# Fitting a minibinder to a MerR-type helix-turn-helix domain

This site on an HTH MerR-type domain-containing protein sets exposed aromatic and aliphatic side chains among several arginines. A binder has to cover the greasy surface while accommodating positive charges that are costly to take out of water.

Target sequence: MRLTIGQLAGATGVPASAIRFWERHGLLPEPERQGGQRRYPPEAVERIVVLRKCQQAGLTLAEIREFQLKQSLRQTMIRSKIIEIEQRMVDLDHAHQLLTHALRCGEEDIVMCPKFREQMADWSRQA

Starting minibinder, 64 residues: GDDDDDDDDEDALYAFIWMLQNGNPTIDQAEALLEDFLKEVGDKKEVRKRFRKIYEEFRKKLLQ

Modelled complex:
């Protein structure tokens, strides 16, 4: 079954304009054409979803190109991105803890809340 | 035109907006993305102004 670009955009949640941009930048293979229109195999859905996730993870176009290279060539970039993402996960976990404690805090000034002050001390300590 | 090129400038603008919204980029990442789009546009001064305006609105929101 072959998809039009509009059907591919609908299936992936990625606008056709972004799909065309990625094709122009060599991030997607050249599609077959039928009657002058782009036609995509079903496997293109998964390729587009991966690109969307790479973009959501903060990969630049250059990094997405590296992601698509052979395993031996992409390992360093992937390891670096994982470290970046792990740091963001820690920051989000701290924000989640802060807001969770603030939800239960009865203090007028949140920084005076014992749970908040305890959490600040924990965040300042080394692992 | 060729391969849906009739809408290329408007296409590129929508792609840029979507990528800023979807990717949650830092200011440096958004500037790098802007430069990638500006390379495609070349020396079309009015289109470049539109891209820069979108970038500045995004940057303004991040700085609040």
């Amino acid at each position: 079954m072959r998809l039009t670009i509009g059907q591919l955009a609908g299936a992936t949640g990625v606008p056709a304009s972004a799909i065309r941009f990625w094709e122009r930048h060599g991030l997607l293979p050249e599609p077959e054409r039928q009657g002058g229109q782009r036609r995509y195999p079903p496997e293109a859905v998964e390729r587009i979803v991966v690109l969307r996730k790479c973009q959501q993870a903060g990969l630049t176009l250059a990094e997405i190109r590296e992601f698509q290279l052979k395993q031996s060539l992409r390992q360093t970039m992937i390891r670096s991105k994982i470290i970046e993402i792990e740091q963001r996960m820690v920051d989000l976990d701290h924000a989640h803890q802060l807001l969770t404690h603030a939800l239960r805090c009865g203090e007028e000034d949140i920084v005076m809340c014992p749970k908040f002050r305890e959490q600040m001390a924990d965040w300042s300590r080394q692992a | 035109g060729d391969d849906d090129d009739d809408d290329d400038d408007e296409d590129a603008l929508y792609a840029f907006i979507w990528m800023l919204q979807n990717g949650n980029p830092t200011i440096d990442q958004a500037e790098a993305l802007l430069e990638d789009f500006l390379k495609e546009v070349g020396d079309k001064k009015e289109v470049r102004k539109r891209f820069r305006k979108i970038y500045e609105e995004f940057r303004k929101k991040l700085l609040q």

All structures and binding changes here are computed predictions, not observations.

The binder initially meets the target through an acidic N-terminal loop and two helices. Each variant builds on the parent sequence, the best design so far. Swaps are always in the binder, and target residues are identified as such.

## 1. Gln29 and Glu40

With aspartate in place of Gln29 and histidine in place of Glu40, predicted binding deteriorates sharply. Position 29 gives up a hydrogen bond to the target's Gly58 backbone. His40 still hydrogen-bonds to target His25 but lacks the salt bridge to target Arg24. Either loss could contribute.

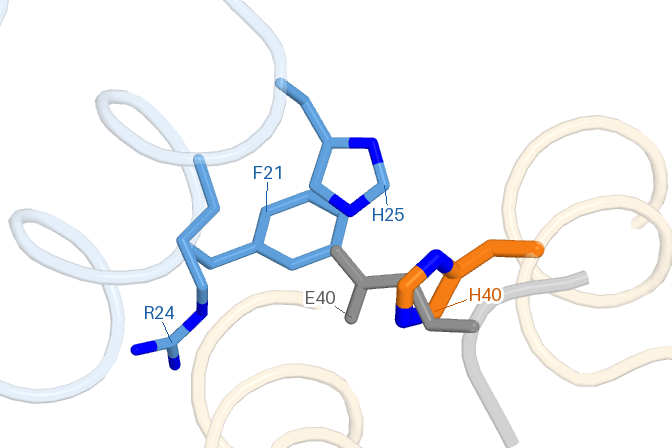
Histidine in place of Glu40, with the old side chain gray, the new one orange, and target Phe21, Arg24 and His25 blue. Each close-up shows one of several predicted models, with close polar atoms joined by dashes; the text counts only contacts that most of the models share.

## 2. Leu33

With isoleucine in place of Leu33, the modelled interaction loses strength against the parent sequence. Leucine has no lasting contact, and isoleucine only grazes target Thr60. Binder Met19 leaves target Phe21, so branching near the backbone may disturb the fit indirectly.

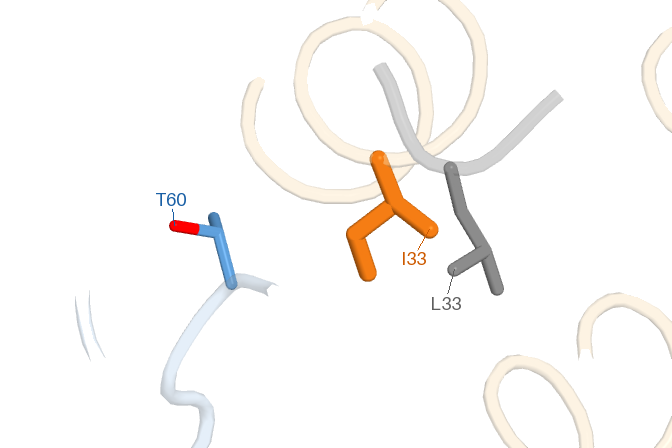
Isoleucine in place of Leu33, near target Thr60.

## 3. Asp3 and Glu40

Given proline in place of Asp3 and histidine in place of Glu40, the complex is expected to be less stable. Position 3 loses its backbone hydrogen bond to target Arg38. His40 rests against target Phe21 and His25 without glutamate's salt bridge or hydrogen bond.

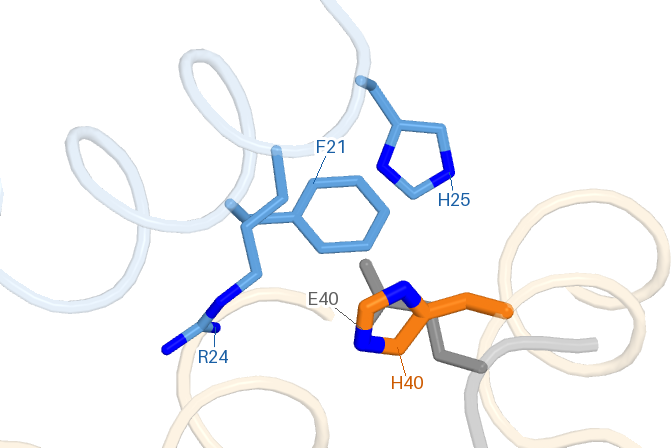
Histidine in place of Glu40, beside target Phe21, Arg24 and His25.

## 4. Asp3 and Ala32

Once proline is in place of Asp3 and isoleucine in place of Ala32, predicted affinity is higher. The larger Ile32 reaches target Thr60. Pro3 has no stable contact, but binder Asp4 takes over backbone hydrogen bonding to target Arg38. Either swap may help, and both enter the parent sequence.

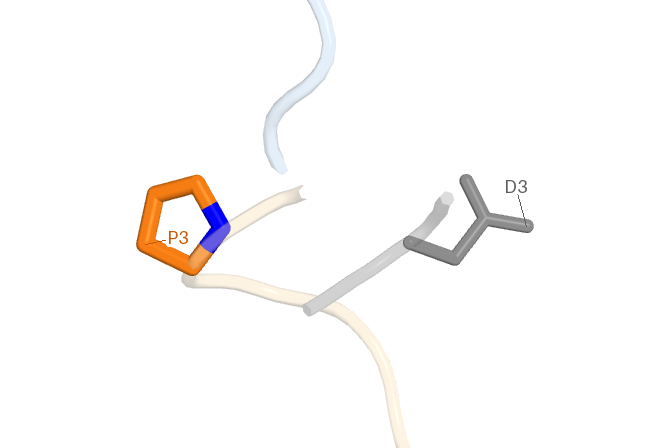
Proline in place of Asp3, with the old binder overlaid on the new pose.

## 5. Asp4

For the variant with methionine in place of Asp4, binding is predicted to weaken. Aspartate lies against target Gln37 and hydrogen-bonds with target Arg38. Methionine keeps none of this, suggesting that the target loop suits a short, polar partner.

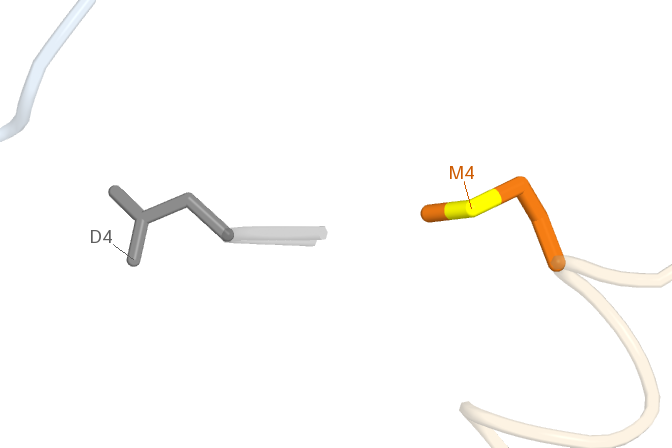
Methionine in place of Asp4, with the old binder overlaid on the new pose.

## 6. Asp11 and Glu40

With glutamine in place of Asp11 and histidine in place of Glu40, the computed interaction loses a great deal of strength. Position 11's salt bridge to target Arg20 becomes a hydrogen bond, and position 40's bridge to target Arg24 disappears. New bridges from the binder's loop apparently cannot compensate.

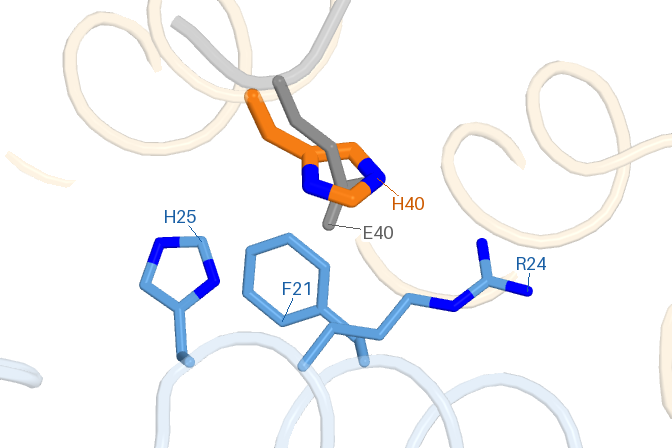
Histidine in place of Glu40, with target Phe21, Arg24 and His25.

## 7. Gly23 and Asp36

If the binder acquires aspartate in place of Gly23 and histidine in place of Asp36, the modelled complex is far less stable. Asp23 gains a salt bridge to target Arg52, while position 36 moves from target Leu61 to Thr60. The binder repositions and its Asp4 loses contacts, which may outweigh the new bridge.

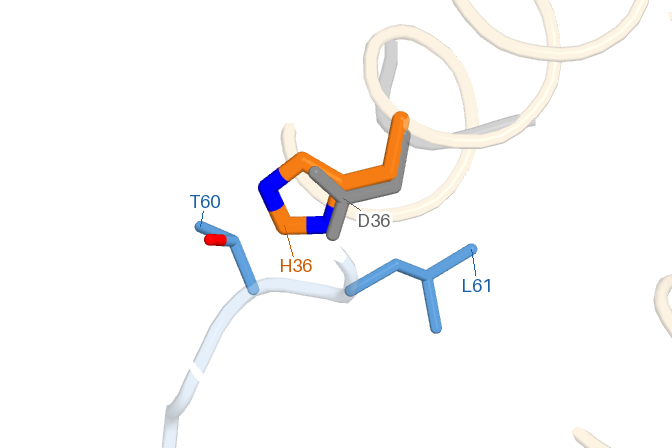
Histidine in place of Asp36, near target Thr60 and Leu61.

## 8. Tyr14 and Phe37

With glycine in place of Tyr14 and tyrosine in place of Phe37, expected affinity is lower. Tyr37 adds contact with target Leu61, but glycine removes the ring lying against target Pro15 and may loosen its own helix. The binder also settles differently, breaking its Asp4 hydrogen bonds.

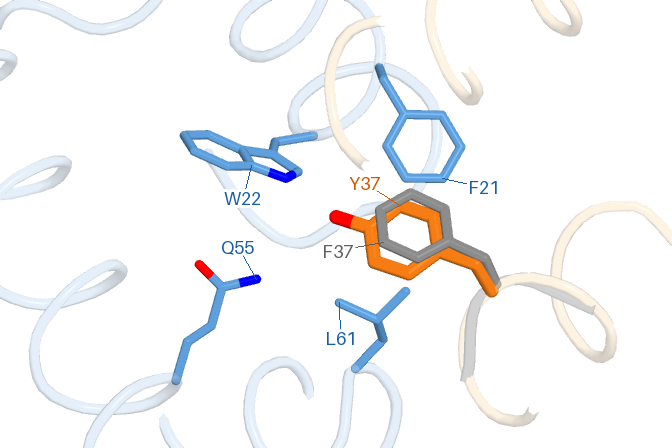
Tyrosine in place of Phe37, among target Phe21, Trp22, Gln55 and Leu61.

## 9. Asp8 and Met19

For the variant with threonine in place of Asp8 and leucine in place of Met19, predicted binding deteriorates greatly. Position 8 has no persistent contact either way. Leucine keeps target Phe21 and Trp22 but, unlike the longer methionine, misses target Ala18 and Gln55.

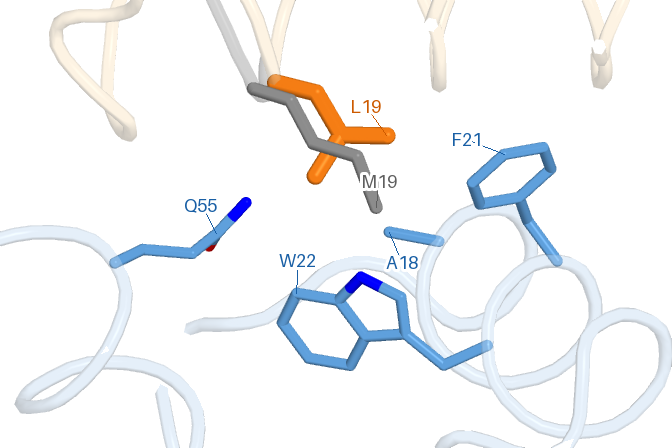
Leucine in place of Met19, facing target Ala18, Phe21, Trp22 and Gln55.

## 10. Asp4 and Asp36

Tryptophan in place of Asp4 and serine in place of Asp36 give a weaker modelled interaction than the parent sequence. Tryptophan abandons target Gln37 and Arg38, much as methionine does, and the small serine only skims target Leu61, where aspartate makes contact.

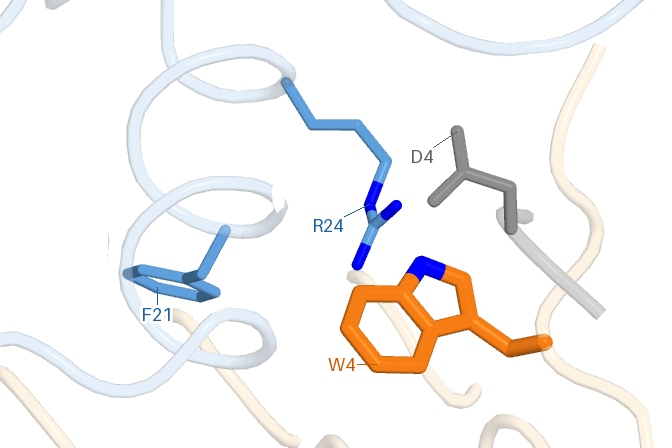
Tryptophan in place of Asp4, with target Phe21 and Arg24.

## 11. Asp2 and Asp11

Given proline in place of Asp2 and glutamine in place of Asp11, the complex is predicted to be less stable. Position 2 has little contact to lose. Gln11 stays against target Ser17 but forfeits the salt bridge to target Arg20, and binder Asp4 loses its hydrogen bonds.

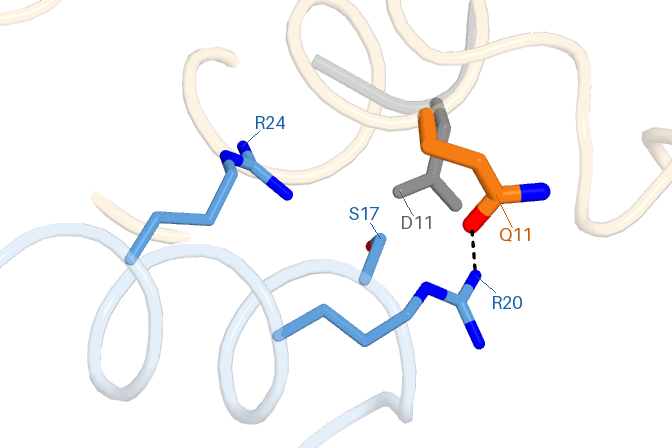
Glutamine in place of Asp11, near target Ser17, Arg20 and Arg24.

## 12. Thr26

Once serine is in place of Thr26, computed affinity is about the same. Neither of these similar side chains engages the target from this loop, and the parent sequence keeps threonine.

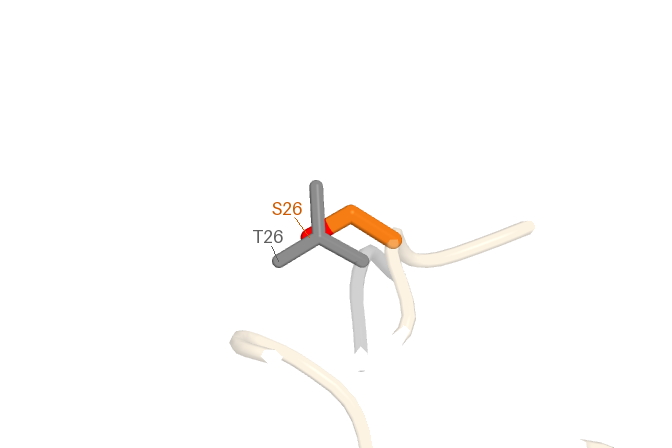
Serine in place of Thr26, with no target residue close enough to draw.

## 13. Met19

With leucine in place of Met19 as the only swap, predicted binding declines. Leucine retains target Phe21, Trp22 and Gln55 but loses target Ala18, and binder Asn22 releases target Gln56. Methionine's flexible, unbranched chain may fit this arrangement better.

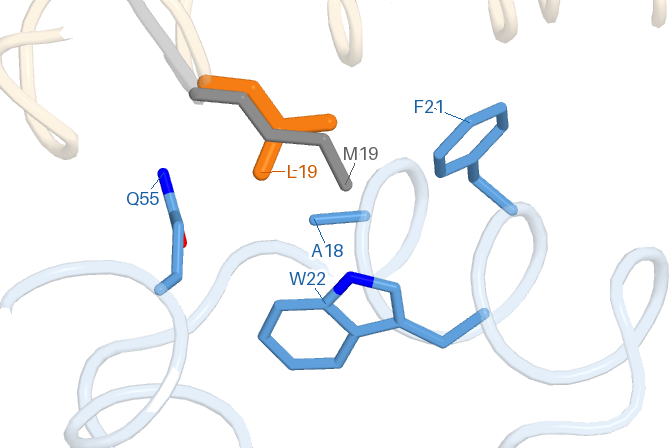
Leucine in place of Met19, beside target Ala18, Phe21, Trp22 and Gln55.

## 14. Glu40

With glutamine in place of Glu40, the modelled interaction loses strength. Glutamine preserves the contacts with target Phe21 and His25 but cannot form the salt bridge to target Arg24. Charge seems useful here in this pose, although binder Asp4 also loses its hydrogen bonds.

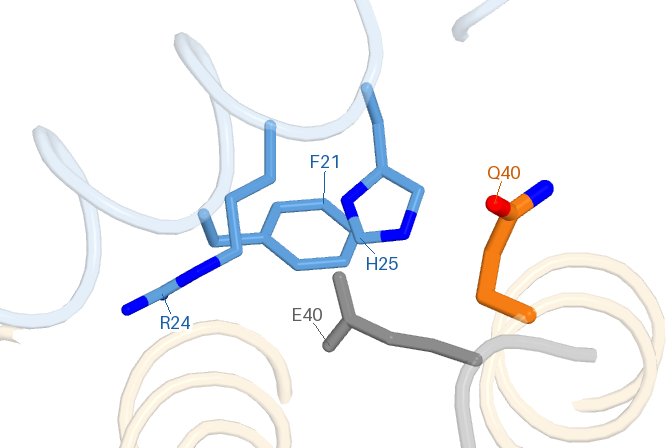
Glutamine in place of Glu40, with target Phe21, Arg24 and His25.

## 15. Gln29

If the binder acquires only aspartate in place of Gln29, the complex is expected to be more stable. The hydrogen bond moves from the backbone of target Gly58 to that of target Leu61, and a short carboxylate is well suited to accepting such a bond. The binder reseats, its Asp7 replacing its Asp11 in the salt bridge to target Arg20.

Asp29 joins the parent sequence. Its earlier poor showing comes with a second swap and a different background.

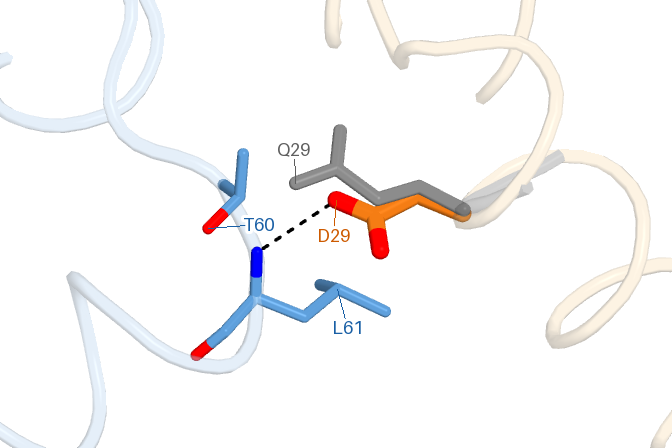
Aspartate in place of Gln29, near target Thr60 and Leu61.

## 16. Asn22 and Asp29

Once arginine is in place of Asn22 and isoleucine in place of Asp29, predicted affinity is much lower. Both positions disengage as the binder moves, losing hydrogen bonds to target Arg52 and Leu61. Isoleucine's side chain has no acceptor to offer the backbone.

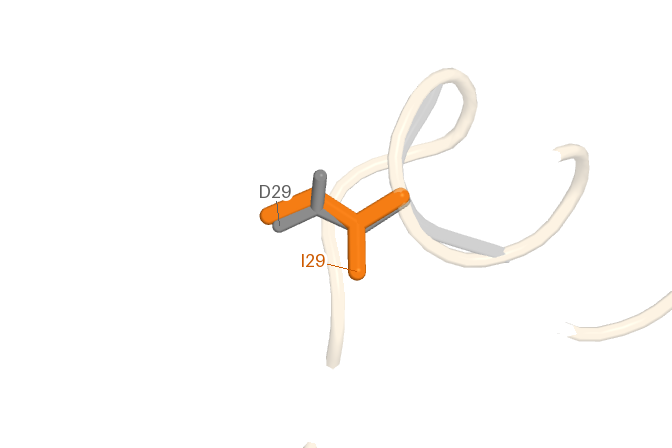
Isoleucine in place of Asp29, with the old binder overlaid on the new pose.

## 17. Met19

With leucine in place of Met19 in the current parent sequence, predicted binding persists roughly unchanged. Both residues now touch target Ala18, Phe21 and Trp22, which may explain why the earlier penalty disappears. Methionine stays.

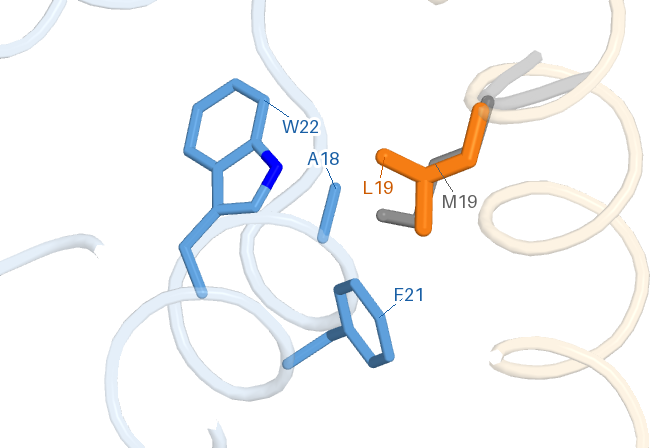
Leucine in place of Met19, against target Ala18, Phe21 and Trp22.

## 18. Asp6 and Ala12

Serine in place of Asp6 and leucine in place of Ala12 weaken the computed interaction. Both positions are marginal before and after, so their contacts explain little. Farther away, binder Asp29 loses its hydrogen bond to target Leu61, a possible cause.

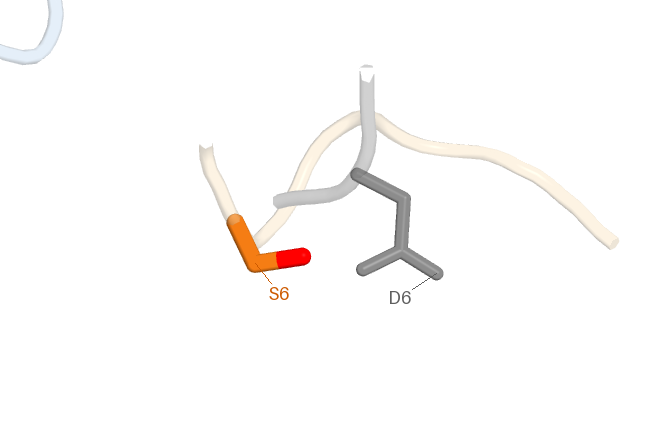
Serine in place of Asp6, with no target residue close enough to draw.

## 19. Ala12 and Glu40

Given lysine in place of Ala12 and histidine in place of Glu40, the modelled complex is more stable. Lys12, like alanine, only brushes target Ser17, and His40 leans on target Arg24 without the former salt bridge. The gain may be indirect, since binder Asp2 and Asp5 form new bridges to target Arg38 and Arg20, respectively. Neither swap can be credited alone, and both are kept.

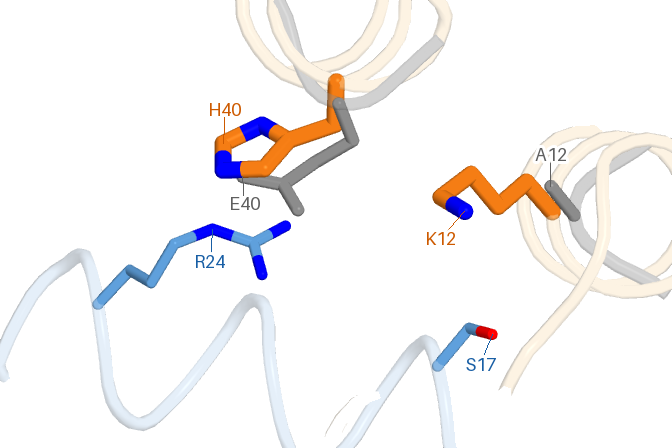
Histidine in place of Glu40 and lysine in place of Ala12, with target Ser17 and Arg24.

## What the target wants

The best design carries Pro3, Lys12, Asp29, Ile32 and His40, and is predicted to bind far better than the start, with a confidently modelled interface.

Final sequence: GDPDDDDDDEDKLYAFIWMLQNGNPTIDDAEILLEDFLKHVGDKKEVRKRFRKIYEEFRKKLLQ

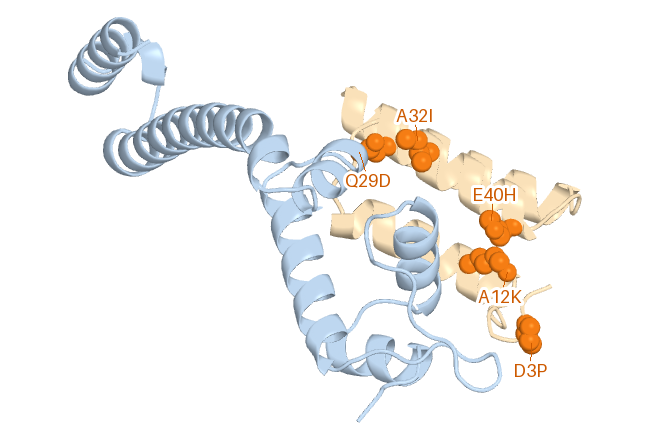
The final complex, with the target pale blue, the binder pale orange and side chains changed from the start as orange spheres.

The predictions favor a hydrophobic center on the binder's first helix. Its Tyr14, Ala15, Trp18 and Met19 together cover target Val14, Pro15, Ala18, Phe21 and Trp22. Methionine is the safer choice at binder position 19, since leucine matches it only after the binder reseats.

On the second helix, they favor a short hydrogen-bond acceptor, Asp29, at the target's Leu61 backbone. The binder's aliphatic Ile32 and Leu33 cover target Leu61 and Phe21, while its Asp36 pairs with target Arg24 and His25. That pairing may explain why binder position 40 can finally do without an acid.

They also favor an acidic binder loop facing target Arg20, Arg33 and Arg38, with binder Asp4 hydrogen-bonded to the target backbone. In the binder, they argue against bulky hydrophobic residues at position 4, isoleucine at position 33, and removing an acid that pairs with a target arginine without checking how the rest of the interface responds.